The target is a (2Fe-2S)-binding protein from Spirochaetota, possibly just one domain of it: MPGITLTYVDGRRVEFEASPVVSVLVAAQRAGVALRHDCGGKAACGTCRVRVESGVTSPKTDRERHRLEAVGAGADERLACQARAGSDLRLAASLALGGPAVPGEPEGGRA

The starting design is a nanobody of 115 residues: EVQLVESGGGLVQTGDSLRLSCAASGSDSIPISMAWFRQAPGKQRELVARVFLNGNTEYADFAKVRFTISRDTAKQTVYLQMSSLRPEDTAVYYCAVRIGLRDYWGQGTQVTVSS

Numbering runs sequentially along each chain, with no antibody scheme. Every structure and every verdict on binding here comes from computation, not experiment.

The nanobody sits against a target strand, around R13 to E17, and a loop, G32 to A34. In CDR1, D28 forms a salt bridge with target R13, S29 hydrogen-bonds to E15, I30 pairs its backbone with that of R13, and I32 touches V14 and V33. CDR2 meets the loop through F52, L53 and N54, while L101 of CDR3 rests on target E17. Each mutant is compared with the template, the best design so far, which begins as this one.

The first mutant carries I30T in CDR1, where isoleucine lies against target V14 beside its backbone bond to R13. The modelled interface deteriorates. Threonine keeps that bond and adds another to the R13 backbone, but loses V14. The extra polar contact apparently cannot replace the larger hydrocarbon side chain.

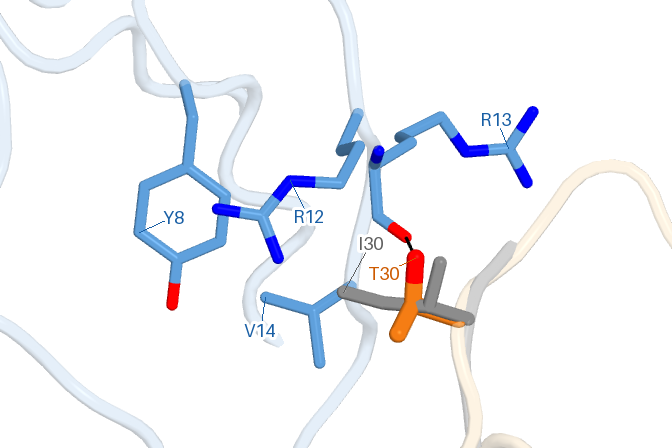
I30T beside target Y8, R12, R13 and V14, with the old side chain gray, the new one orange and target residues blue. Each close-up shows one of several predicted models, with close polar atoms joined by dashes; some don't hold up in repeat predictions, and the text doesn't count them.

Next, S29W replaces the serine bonded to target E15, and N54S replaces an asparagine that touches target G32 and A34 and shares a backbone hydrogen bond with G32. The pair is predicted to impair binding. The mutant has no reliable placement on the target, and neither swap can be blamed individually.

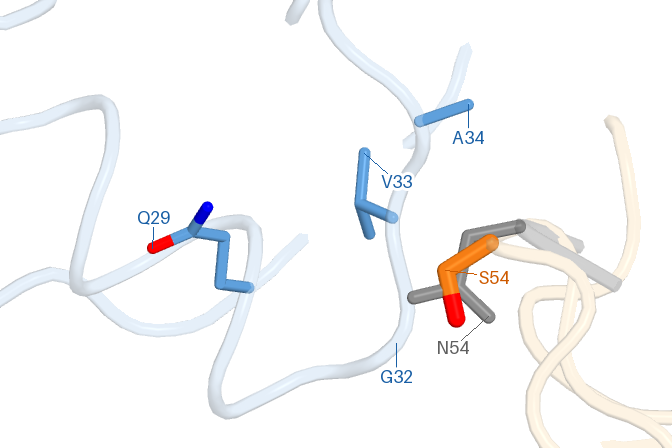
N54S near target Q29, G32, V33 and A34.

N54G, on its own, removes that CDR2 side chain from target G32 and A34. Computed binding goes down sharply, and the pose becomes uncertain. Glycine can still make backbone hydrogen bonds, so the loss probably reflects missing side-chain contact or a floppier loop.

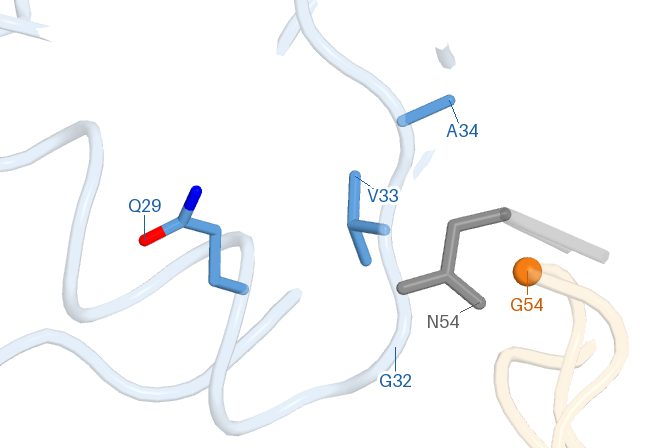
N54G near target G32, V33 and A34.

S29I puts a hydrocarbon in place of the hydroxyl bonded to target E15. The modelled interface improves, and this mutant becomes the template. I29 lies across target R13, V14 and E15, while binder I30 shifts its packing from V14 to R13. Charged side chains have nonpolar stems, and covering them seems worth more than an exposed hydrogen bond.

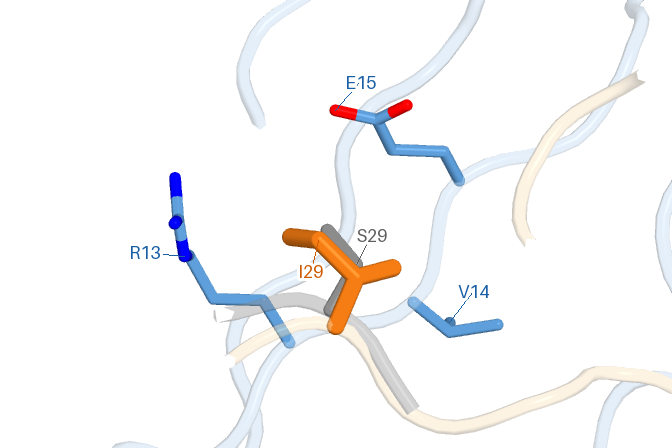
S29I beside target R13, V14 and E15.

In CDR2, L53H changes a leucine that now touches target Y8 and V14 and bonds to G32 through its backbone. The swap is expected to help and is carried forward. Histidine keeps those contacts, reaches A34 and hydrogen-bonds to its backbone, and binder I30 regains target V14. A ring that both packs and offers a polar nitrogen likely suits this junction of strand and loop.

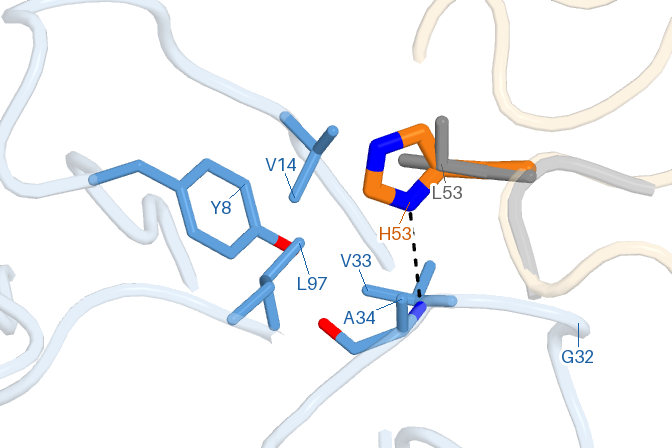
L53H among target Y8, V14, G32, V33 and A34.

D28M and N54F come together, at an aspartate that by now only grazes target R13 and the asparagine on target G32 and A34. They are computed to be strongly unfavorable. No dependable pose emerges, so the contacts cannot explain the loss or divide it between the swaps.

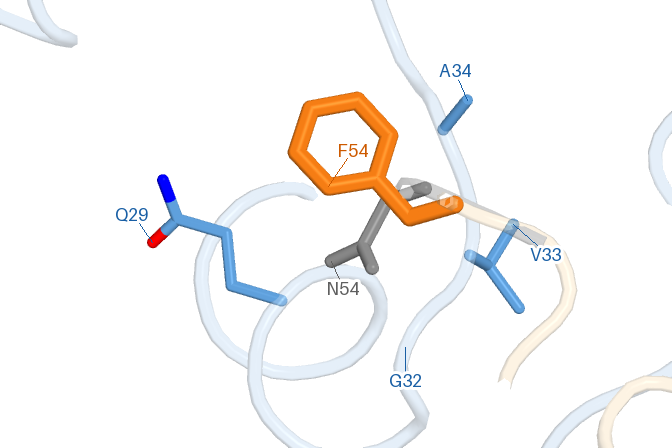
N54F near target Q29, G32, V33 and A34.

I29L moves the branch point of the side chain lying over target R13, V14 and E15. Computed binding is essentially unchanged, and the template keeps isoleucine. Leucine covers the same residues, and binder D28 recovers its salt bridge with R13. Either aliphatic shape seems to fit.

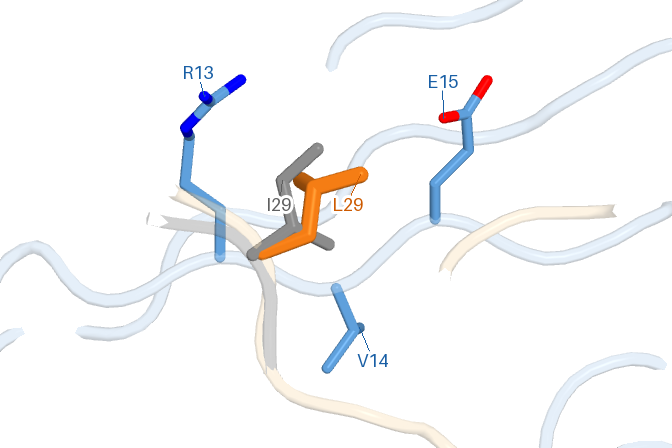
I29L beside target R13, V14 and E15.

The next mutant adds positive charge with N54R, against target G32 and A34, and G100K, at a CDR3 glycine hardly in contact with target E15. Together they are expected to hurt. R54 keeps the backbone bond and extends to target Q29 and V33, while K100 leans on E15 without a salt bridge. New contacts appear elsewhere, including a hydrogen bond from binder Q76 to target R12, but I29 and I30 lose target V14 and I32 loses V33. That lost nonpolar packing may outweigh the gains.

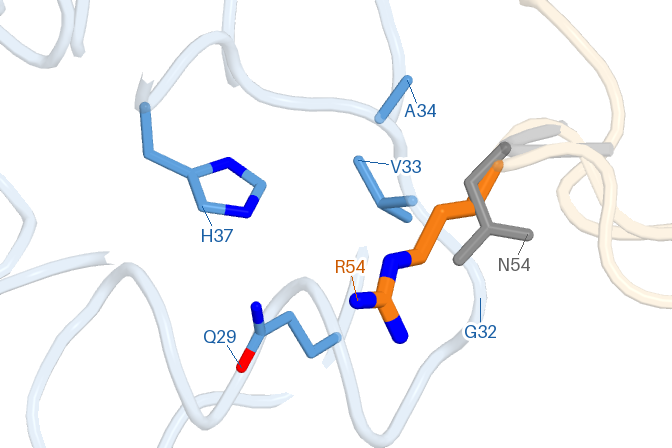
N54R near target Q29, G32, V33, A34 and H37.

I30P places proline where isoleucine touches target R12, R13 and V14 and pairs with the R13 backbone. The modelled interface deteriorates severely, leaving no trustworthy pose. Proline lacks an amide hydrogen and restricts the backbone, which plausibly disrupts pairing with the strand.

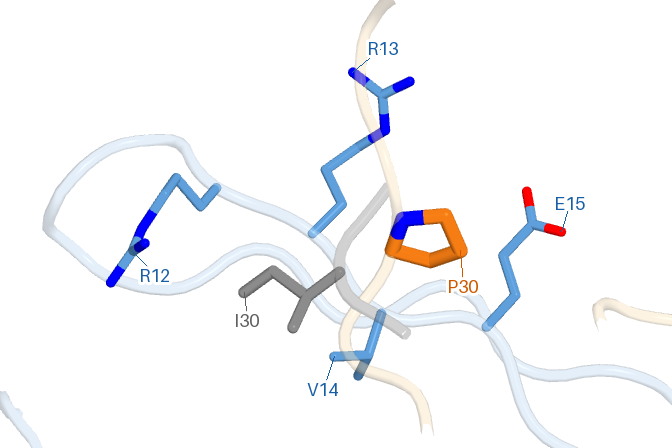
I30P laid onto the template's pose, beside target R12, R13, V14 and E15.

With H53R, arginine replaces the histidine that touches target Y8 and V14 and bonds to the backbones of G32 and A34. This is predicted to impair binding greatly, and the nanobody cannot be placed with confidence. A long, charged side chain is probably ill suited to a largely nonpolar spot that accepts leucine and histidine.

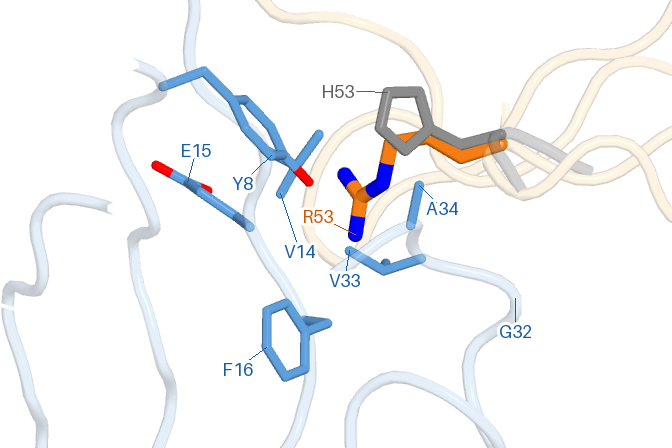
H53R laid onto the template's pose, near target Y8, V14, G32 and A34.

I29R brings a charge to the isoleucine's place across target R13, V14 and E15. Computed binding goes down. Arginine forms a salt bridge with E15 but also sits close to the positive R13, and both it and binder I30 lose V14. Repulsion and poorer packing likely cost more than the bridge returns.

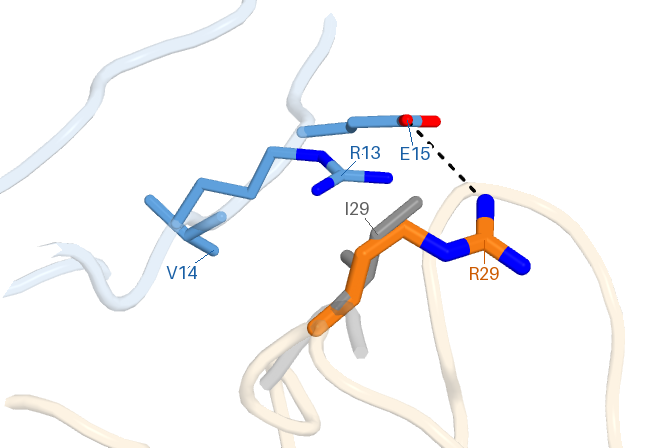
I29R beside target R13, V14 and E15.

N54I sets a branched hydrocarbon where asparagine meets target G32 and A34. The swap is computed to be highly unfavorable. Isoleucine nevertheless keeps the backbone bond and adds target V33. Binder L101 settles on target E17 and I30 loses V14, but these shifts do little to explain so large a drop.

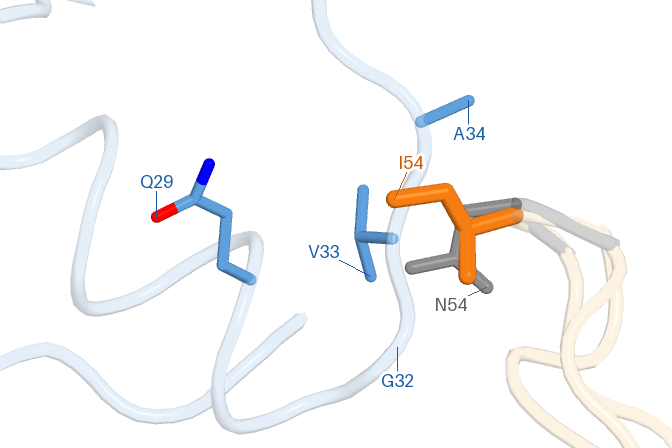
N54I near target Q29, G32, V33 and A34.

F52V shrinks the CDR2 aromatic residue resting on target G32. The change is expected to hurt badly. Valine still touches G32, while binder H53 gains target V33 and I30 loses V14. Glycine leaves the target backbone exposed, and a flat ring may cover it better, though the contacts alone do not show this.

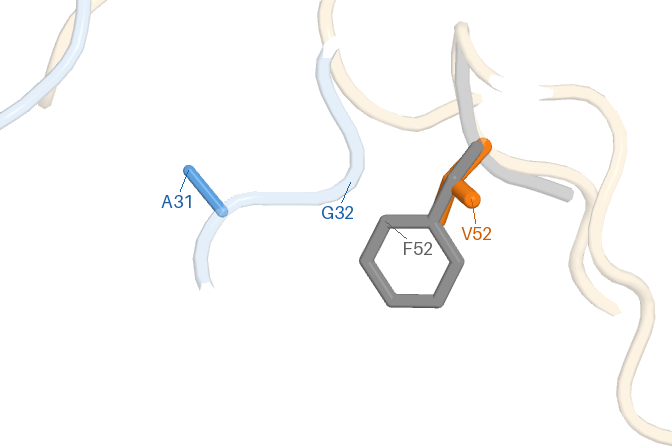
F52V beside target A31 and G32.

I32V trims the CDR1 residue on target V33, while L101F enlarges a CDR3 leucine that now only brushes target E17. The pair is predicted to improve binding, and both swaps enter the template. V32 still touches V33, and F101 lies against target F16 and E17, although binder I30 loses V14. The ring's added reach is a plausible cause, but neither swap is tested alone.

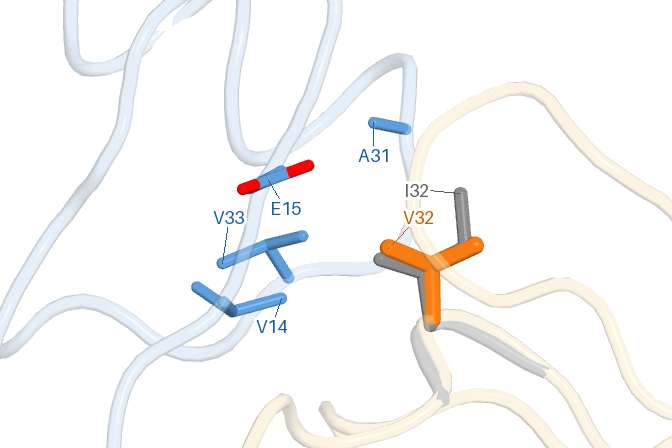
I32V among target V14, E15, A31 and V33.

I30L alters the isoleucine now touching target Y8, R12 and R13, and comes with G100K at the glycine just within reach of target E15. The modelled interface deteriorates. Leucine keeps the backbone bond to R13 but loses Y8, and lysine scarcely meets E15, which binder F101 now touches. Losing Y8 may matter, though the lysine could also be responsible.

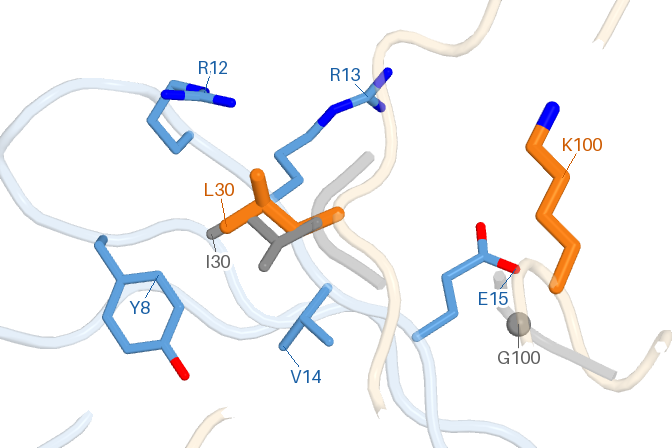
I30L and G100K with target Y8, R12, R13, V14 and E15.

I29L, over target R13, V14 and E15, is now paired with R98K, at a CDR3 residue with no lasting target contact. Computed binding stays about level, and the template stands. Leucine again matches isoleucine's contacts, K98 makes no steady ones, and binder F101 picks up target E15. Both swaps are conservative, which probably explains the small effect.

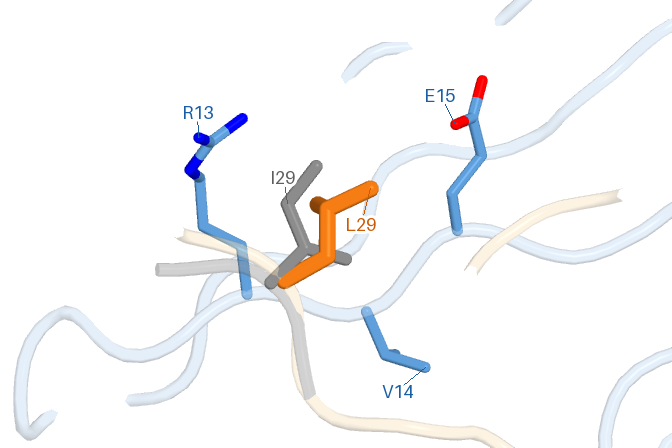
I29L beside target R13, V14 and E15.

The best design overall carries S29I, I32V, L53H and L101F. Its interface is predicted with confidence, and its computed binding is far better than that of the start: EVQLVESGGGLVQTGDSLRLSCAASGSDIIPVSMAWFRQAPGKQRELVARVFHNGNTEYADFAKVRFTISRDTAKQTVYLQMSSLRPEDTAVYYCAVRIGFRDYWGQGTQVTVSS

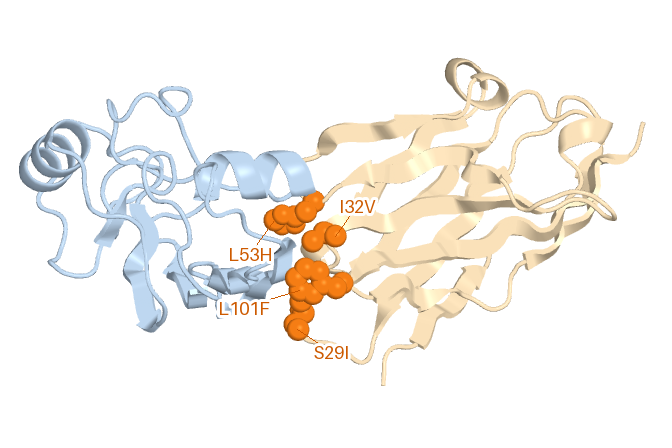
The final complex, with the target pale blue, the binder pale orange and side chains that differ from the start as orange spheres.

Against this target, the predictions favor nonpolar cover along the strand, anchored by backbone hydrogen bonds to both strand and loop. In CDR1, that means isoleucine or leucine at 29, over target R13 to E15, and isoleucine at 30, touching Y8 and pairing with the R13 backbone. In CDR2, they favor phenylalanine at 52 on target G32, histidine at 53 between Y8 and A34, and asparagine at 54, where every mutant with a replacement fares worse. Valine at 32 on target V33 and phenylalanine at 101 on F16 and E17 are supported only as a pair.

The predictions argue against proline or threonine at binder position 30, valine at 52, and arginine at 29 or 53. Lysine at 100 also appears only in unfavorable mutants, though never alone. An added salt bridge or hydrogen bond is not expected to help here if it displaces good packing.